# A minibinder at the strands and loops of an archaeal beta-propeller

The target is a PQQ-binding-like beta-propeller repeat protein from Archaea, or possibly one domain of it.

Target sequence: MCSSIAIHFPNLQLSYSYNGLLFRRDWRTNESIRSSVNIKPNYFIEFAHDNNNLYIATWEEILAIDVKRDNSIWNTKLKRIMFNHPDFQLVSDSKGLRKLILAENNTMMFINPKNGKFLKLI

Starting binder sequence: SRTISRFVRRRKREIVELAESGRISLREAEFDYRFFRAAREDLRDFLGDPNARKAYRLADELIRYLEELVERLKREGRN

The two are predicted to dock like this:
């Protein structure tokens, strides 16, 4: 059966099932509605987040969602298709600037979480 | 979750297994060496993050292993 992943933000919970459906639960009211953001169905999806945004990596793209507004901020097509389940993490550098890192076998990508632009590919 | 330290740990395990079973070529070992040197360099800016710091240390270990592996493969004439 589909497994789900729950991500907790200050006033709501986001949950995702493998069929591409993202749900929003306002935990004060316990009401759940489907997010207006569409995510293509995929065999694997990875998540990272900060306090305001959800970042999603699929086999062919990365996207960012403004959680409060329930809308897409940016969509970036990957420079190559991911064939294996990647590792995906948000990190902060020594200056406090955040970067997304997406890694698979022989590839490591650094992405600007504000605009989705590639900073480096190795 | 699927962190960068998990990535490096998995790659280290895979590379060691290939090397110990004789299934890695000199060309492949040299590529992996260059890749993880670049990755270690790029991870230096993120050492405040525990997972990135662990990834840095694991990459450093793997680089040292690969240095020795590359030298061994050169002596044996493998390609």
């Amino acid at each position: 059966m589909c497994s789900s992943i729950a991500i907790h933000f200050p006033n709501l919970q986001l949950s995702y099932s493998y069929n591409g459906l993202l749900f929003r639960r306002d935990w004060r009211t316990n009401e759940s509605i489907r997010s207006s953001v569409n995510i293509k169905p995929n065999y694997f999806i990875e998540f990272a987040h900060d306090n305001n945004n959800l970042y999603i990596a699929t086999w062919e793209e990365i996207l960012a969602i403004d959680v409060k507004r329930d809308n897409s901020i940016w969509n970036t097509k990957l420079k190559r298709i991911m064939f294996n389940h990647p590792d995906f993490q948000l990190v902060s550098d020594s200056k406090g600037l955040r970067k997304l890192i997406l890694a698979e076998n022989n590839t490591m990508m650094f992405i600007n979480p504000k605009n989705g632009k590639f900073l480096k590919l190795i | 979750s699927r962190t960068i330290s998990r990535f490096v740990r998995r790659r280290k395990r895979e590379i060691v297994e290939l090397a110990e079973s004789g299934r890695i070529s000199l060309r492949e070992a040299e590529f992996d060496y260059r890749f993880f040197r670049a990755a270690r360099e790029d991870l230096r800016d993120f050492l405040g993050d525990p997972n990135a710091r662990k990834a840095y240390r694991l990459a450093d270990e793997l680089i040292r292993y690969l240095e020795e592996l590359v030298e061994r493969l050169k002596r044996e004439g493998r390609n």

All structures and outcomes here come from prediction, and no binding has been measured.

## The helix faces and their flanking loops

After substitution of F to Y at binder position 35, the first design shows a large predicted loss in affinity relative to the running best, here the starting sequence. F35, on helix 2, rests against the target's N106, T107 and I122. The variant cannot be placed reliably, but the result suggests that this site has no room or polar partner for an added hydroxyl.

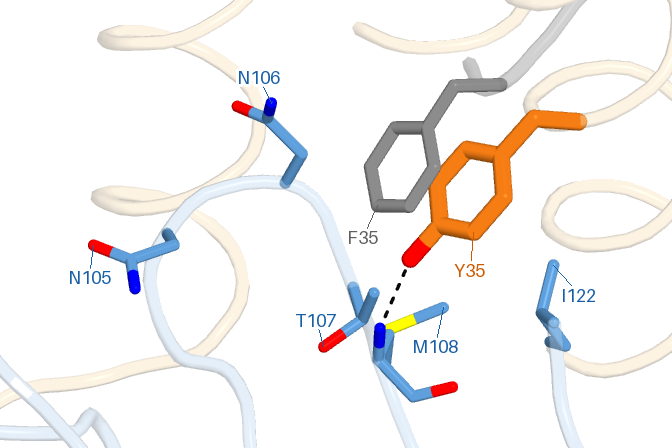
F to Y at position 35 near the target's N106, T107 and I122, with the old side chain gray, the new one orange and target residues blue. Throughout, dashed lines are the polar contacts of just the one model drawn; the text follows the consensus of the predictions, so the two can differ.

As a result of R to F at position 2 and F to M at position 46, predicted affinity is lost. In the binder's opening loop, R2 forms salt bridges with the target's E46 and D87, while F46 on helix 2 lies across the target's V91, S92, D93, K99 and F110. A charge and a broad ring disappear together, and the uncertain model cannot show which matters more.

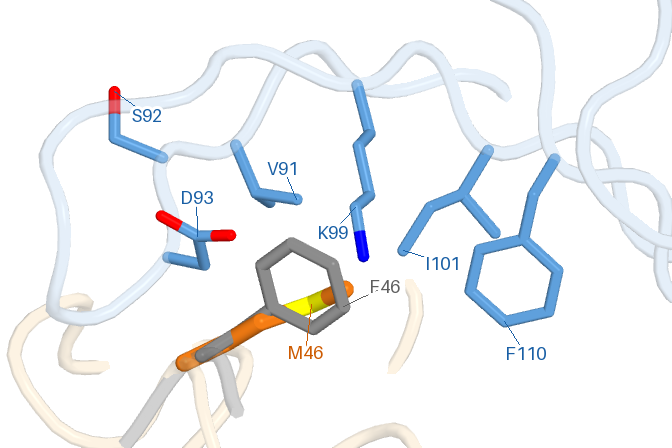
F to M at position 46, with the target's V91, K99 and F110.

In the presence of R to E at position 11 and F to A at position 35, modelled binding appears greatly diminished. R11, on helix 1, hydrogen bonds to the target's N105 backbone and to N106. Glutamate cannot donate such bonds, and alanine offers little of the surface of F35. Either could contribute, and no dependable complex emerges.

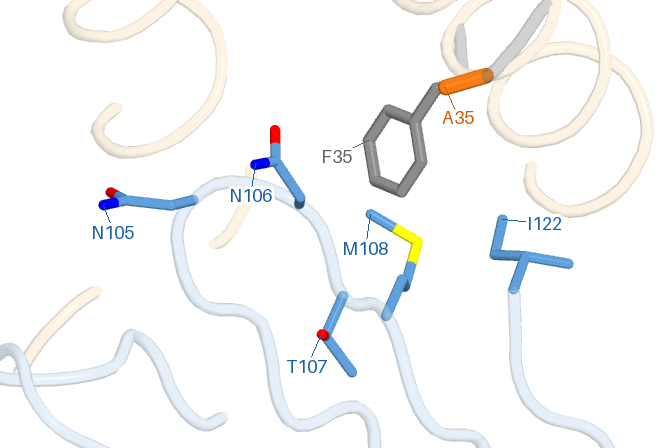
F to A at position 35, overlaid on the earlier design's pose beside the target's N106, T107 and I122.

Following I to M at position 4, the binder is expected to bind far more weakly. I4, on helix 1, contacts the target's Q89 and I101 and hydrogen bonds to Q89 through its backbone. The variant's position is unresolved. Since both side chains are hydrophobic, the compact, branched shape of isoleucine probably matters.

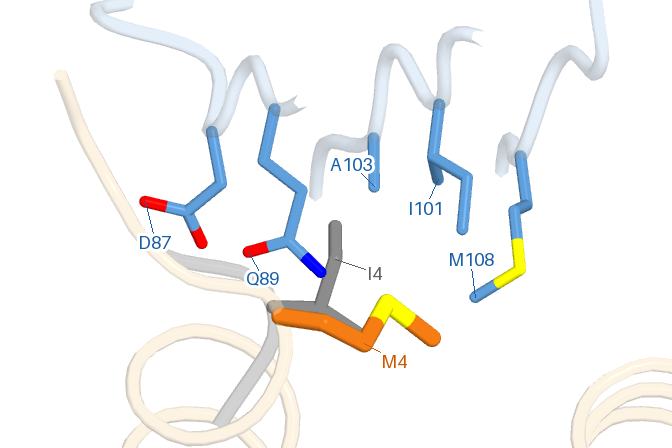
I to M at position 4, with the target's Q89 and I101.

On this prediction, D to N at position 49 with N to F at position 51 would make binding much weaker. The binder's loop residue D49 hydrogen bonds to the target's Q89, which N51 on helix 3 only grazes. Losing a charge or adding a bulky ring could disturb this polar corner, but the model is too unsure to distinguish them.

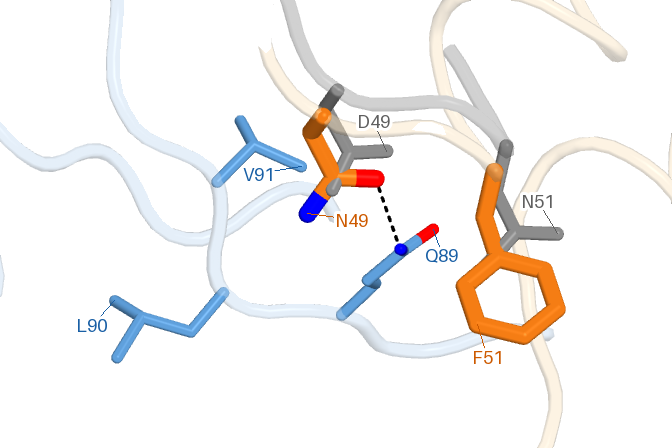
D to N at position 49 and N to F at position 51, near the target's Q89 and V91.

After R to H at position 2 and R to Q at position 11, the design shows a large computed loss in affinity. The arginines had reached separate target loops, around H85 and N105. Both replacements are shorter and largely uncharged, which may leave helix 1 poorly secured, although no reliable placement confirms this.

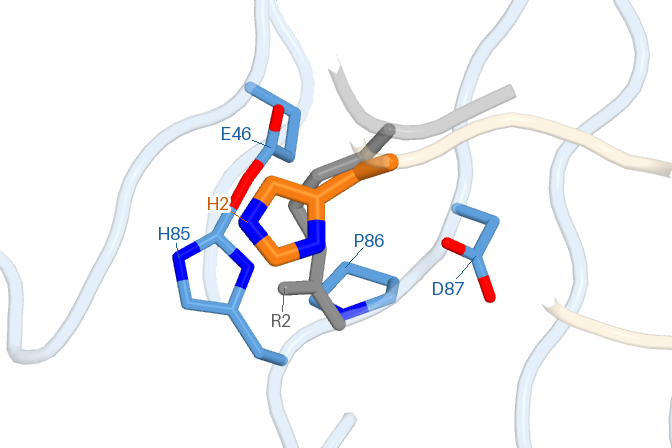
R to H at position 2, with the target's E46, H85, P86 and D87.

As a result of D to G at position 49, much of the predicted affinity is lost. Glycine has no side chain to bond with the target's Q89, and it may also loosen the binder's loop. The new contacts are uncertain, but this single substitution shows that the prediction depends on position 49.

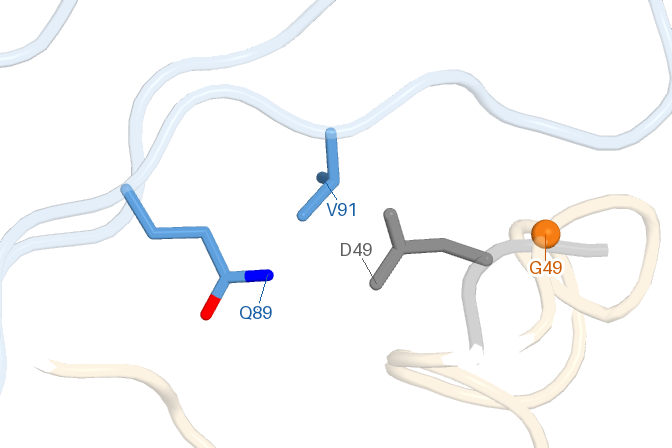
D to G at position 49, beside the target's Q89 and V91.

## Around the target's D87 and S94

In the presence of R to Q at position 2 and F to Y at position 7, modelled binding appears essentially unaffected. Q2 stays against the target's E46 and D87 but gives up the arginine's salt bridges and hydrogen bonds. Y7, on helix 1, keeps the phenylalanine's contacts with the target's D87, A103, E104, N105 and M108, and adds a hydrogen bond to the N105 backbone. A gain may be offsetting a loss. The running best remains the starting sequence.

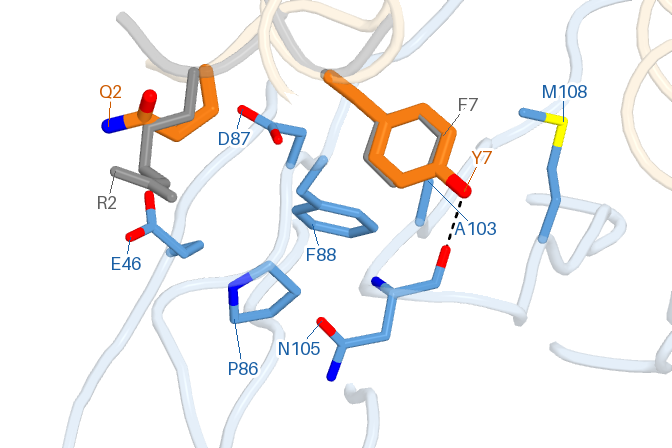
R to Q at position 2 and F to Y at position 7, with the target's E46, D87, N105 and M108.

Following R to K at position 6 and D to G at position 45, the binder is predicted to bind more weakly. R6 on helix 1 only skims the target's D87, and K6 makes no lasting contact. D45 on helix 2 lies against the target's D93 and shares a backbone hydrogen bond with S94, whereas G45 merely brushes both. Glycine's flexibility may loosen this end of the helix, but the salt bridge from R2 to the target's E46 also disappears, so the cause is unsettled.

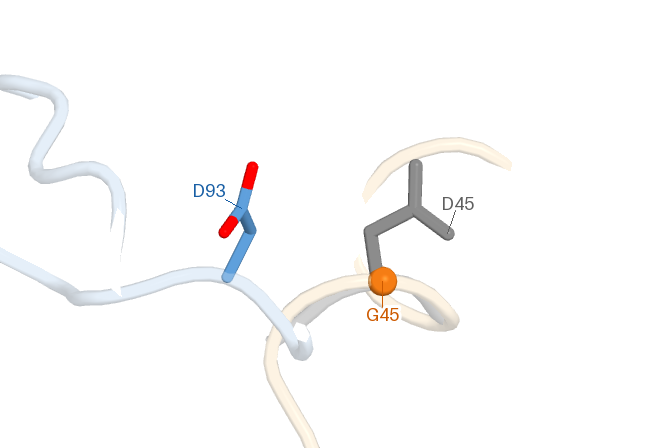
D to G at position 45, beside the target's D93.

On this prediction, R to H at position 6 with F to Y at position 7 would make binding stronger. H6, like the arginine, hardly reaches the target's D87. Y7 again hydrogen bonds to the target's N105 backbone, a plausible benefit of placing a hydroxyl beside a loop, though neither substitution is tested alone. The gain comes even as R2 loses its salt bridge to the target's E46 and R11 lies less closely against N105. This design becomes the running best, and both substitutions carry forward.

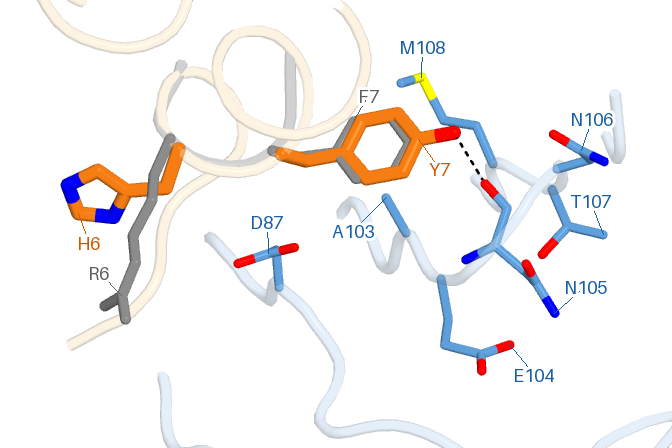
R to H at position 6 and F to Y at position 7, with the target's D87, A103, N105 and M108.

After R to Y at position 2 and A to R at position 52, the design shows a large predicted loss in affinity relative to the new running best. Tyrosine cannot keep the salt bridge from R2 to the target's D87. A52, on helix 3, sits just within reach of the target's Q89 and V91, where arginine may be too large. With no trustworthy complex, both explanations remain tentative.

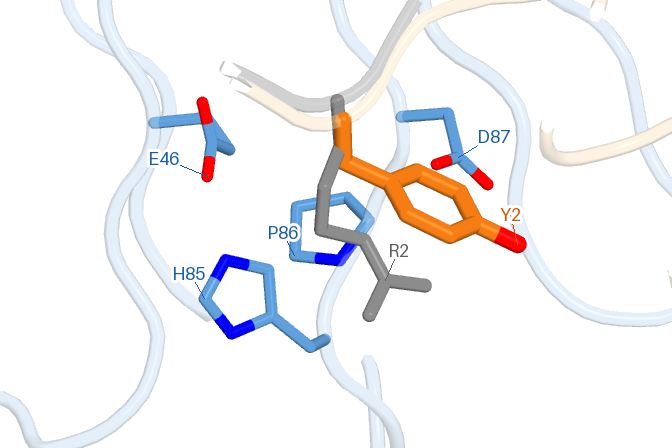
R to Y at position 2, overlaid on the earlier design's pose near the target's E46, H85 and D87.

As a result of L to R at position 43 and D to S at position 45, computed affinity falls steeply. L43 has only slight contact with the target's I101, but may help hold the binder's helices together, a role poorly suited to a charged residue. D45 bonds to the target's S94 through backbone atoms that serine also has. The variant's placement is too doubtful to separate the effects.

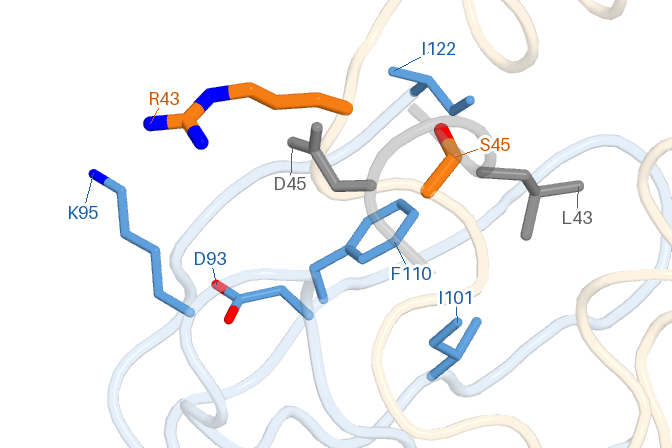
L to R at position 43 and D to S at position 45, overlaid on the earlier design's pose near the target's D93, I101 and F110.

In the presence of R to E at position 2 and F to V at position 46, modelled binding appears sharply diminished. E2 keeps a backbone bond to the target's F88 but brings negative charge close to D87. V46 still meets the target's V91, D93 and F110, yet falls short of S92 and K99. Elsewhere, D45 trades its bond to the target's S94 for a salt bridge with K120, and R11 settles back against N105. Repulsion and reduced packing probably outweigh those additions.

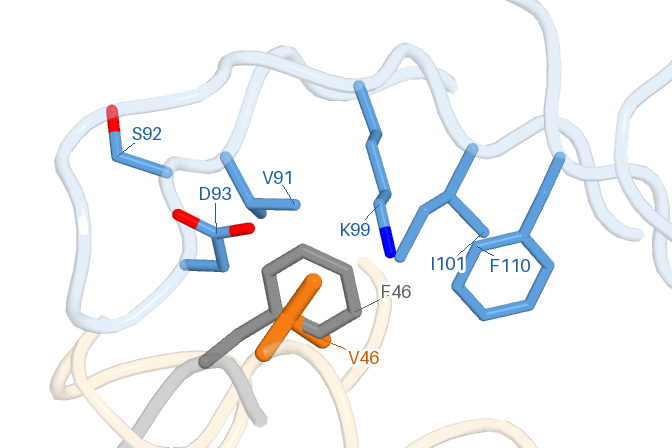
F to V at position 46, with the target's V91, S92, K99 and F110.

Following Y to P at position 7 and D to N at position 49, the binder is expected to bind far more weakly. Proline removes the ring and its bond to the target's N105, and it tends to break helices. Asparagine neutralizes D49, which bonds to the target's Q89 and now also contacts V91. The model offers no secure placement, and either substitution could be responsible.

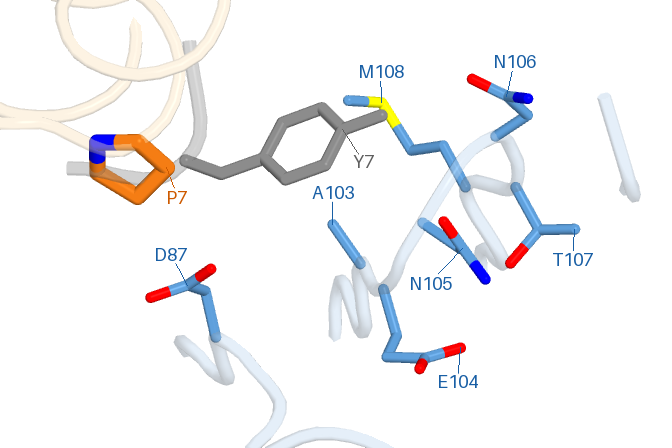
Y to P at position 7, overlaid on the earlier design's pose near the target's D87, A103, N105 and M108.

## The target's F110 and M108 and the interface rim

On this prediction, D to Q at position 42 would make binding stronger. D42, on helix 2, contacts the target's F110 and K120 and forms a salt bridge with the lysine. Q42 keeps both neighbors without the bridge, so the contacts alone do not explain the gain. A neutral amide may be easier to bury beside F110, and glutamine generally suits a helix better than aspartate. This design becomes the running best.

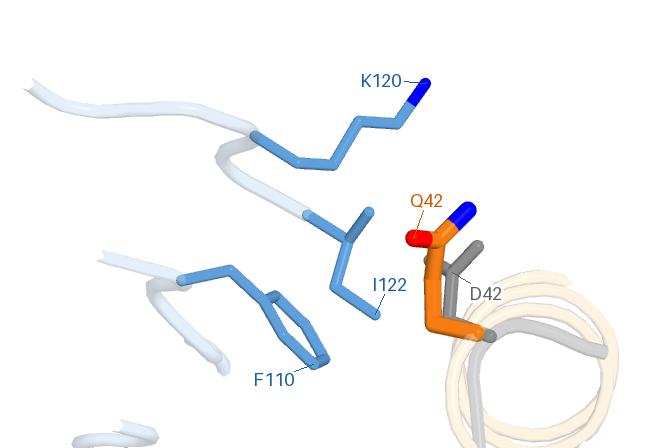
D to Q at position 42, with the target's F110, K120 and I122.

After R to A at position 11, the design shows a predicted loss in affinity relative to the running best. The arginine hydrogen bonds to the target's N105 backbone and to N106, while alanine makes no persistent contact. This isolated substitution suggests that a long hydrogen bond donor is useful here.

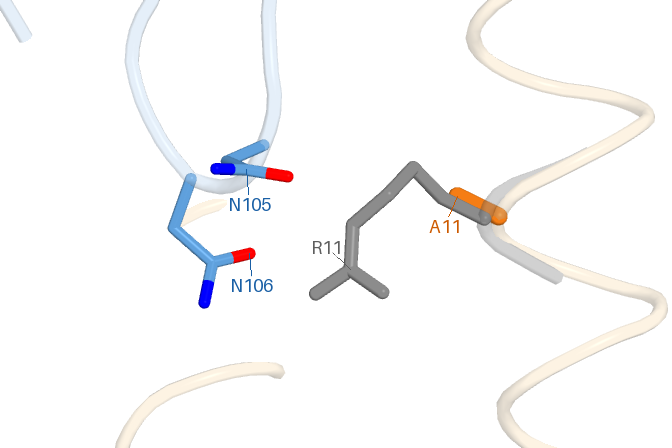
R to A at position 11, beside the target's N105 and N106.

As a result of A to Y at position 39, a great deal of computed affinity is lost. Both side chains meet the target's M108 from helix 2, but with tyrosine present, Y7 loses contact with M108 and A38 with the target's I122. New hydrogen bonds from the Y7 backbone to the target's D87 and from Q42 to K120 do not compensate. The large ring seems to wedge neighboring surfaces apart.

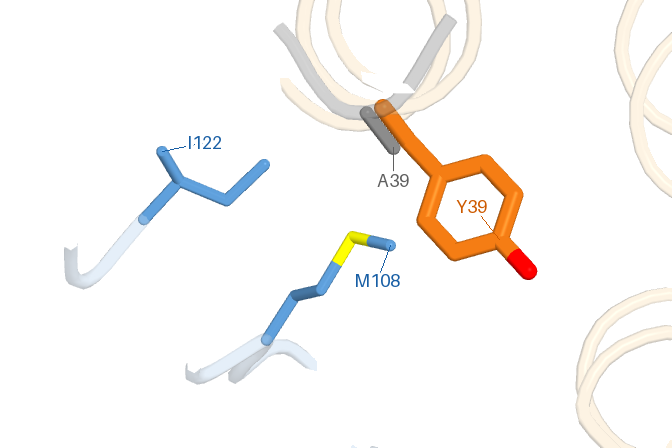
A to Y at position 39, with the target's M108 and I122.

In the presence of T to G at position 3 and D to S at position 32, modelled binding appears enhanced. T3 rests on the target's Q89, whereas G3 only skirts D87, F88 and Q89. On helix 2, S32 gives up the aspartate's faint contact with the target's N106. The opening loop rearranges: R2 loses its packing against the target's H85 and D87 and its backbone bond to F88, while S1 bonds to the F88 backbone and H6 packs against and hydrogen bonds to D87. Glycine may permit this shift, though its effect is not isolated. Both substitutions join the running best.

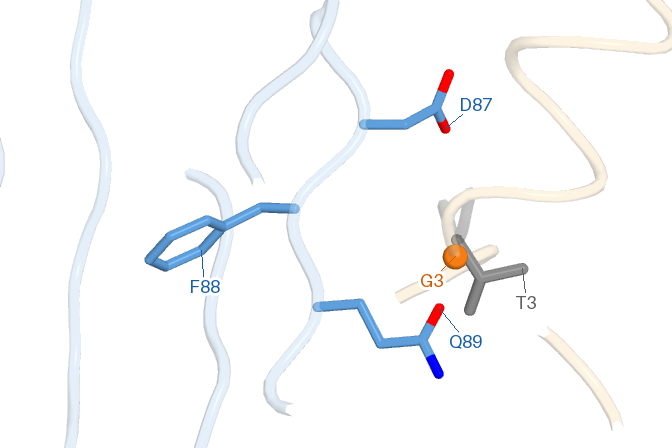
T to G at position 3, with the target's D87, F88 and Q89.

## What the target asks of a binder

This last design is the best overall, with a confidently modelled interface and far stronger predicted binding than the start. It carries G3, H6, Y7, S32 and Q42.

Final binder sequence: SRGISHYVRRRKREIVELAESGRISLREAEFSYRFFRAAREQLRDFLGDPNARKAYRLADELIRYLEELVERLKREGRN

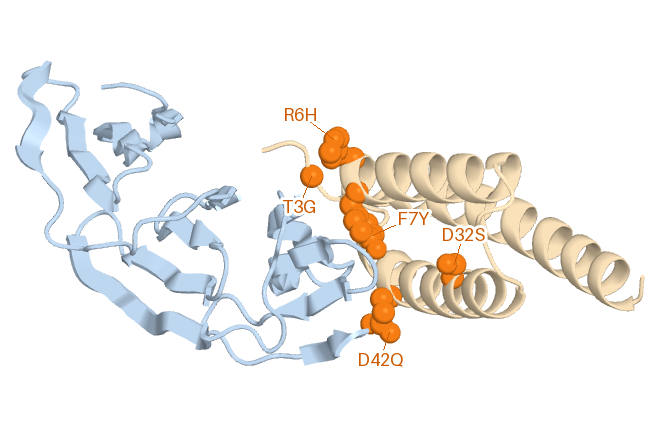
The final complex, with the target pale blue, the binder pale orange and side chains that differ from the start as orange spheres.

The predictions favor closely fitted side chains at the center of the interface: branched I4 against the target's Q89 and I101, unsubstituted phenylalanine at position 35 against T107 and I122, and small A39 against M108. Binder F46 spreads across the target's V91, K99 and F110, although its replacements are only tested alongside other substitutions.

Around these, the predictions favor D49 for the target's Q89, R11 for its N105 and N106, and neutral Q42 beside its F110 and K120. With less certainty, they support Y7 bonding to the target's N105 backbone, R2 and H6 engaging its D87, and a flexible residue at binder position 3.

They disfavor methionine at binder position 4, tyrosine at 35 or 39, and removal of the side chain's reach at 11 or 49. Paired substitutions also caution against negative charge at position 2, proline at 7 and arginine at 43 or 52. On this surface, an added hydrogen bond or salt bridge appears to be worth little when it comes at the expense of packing.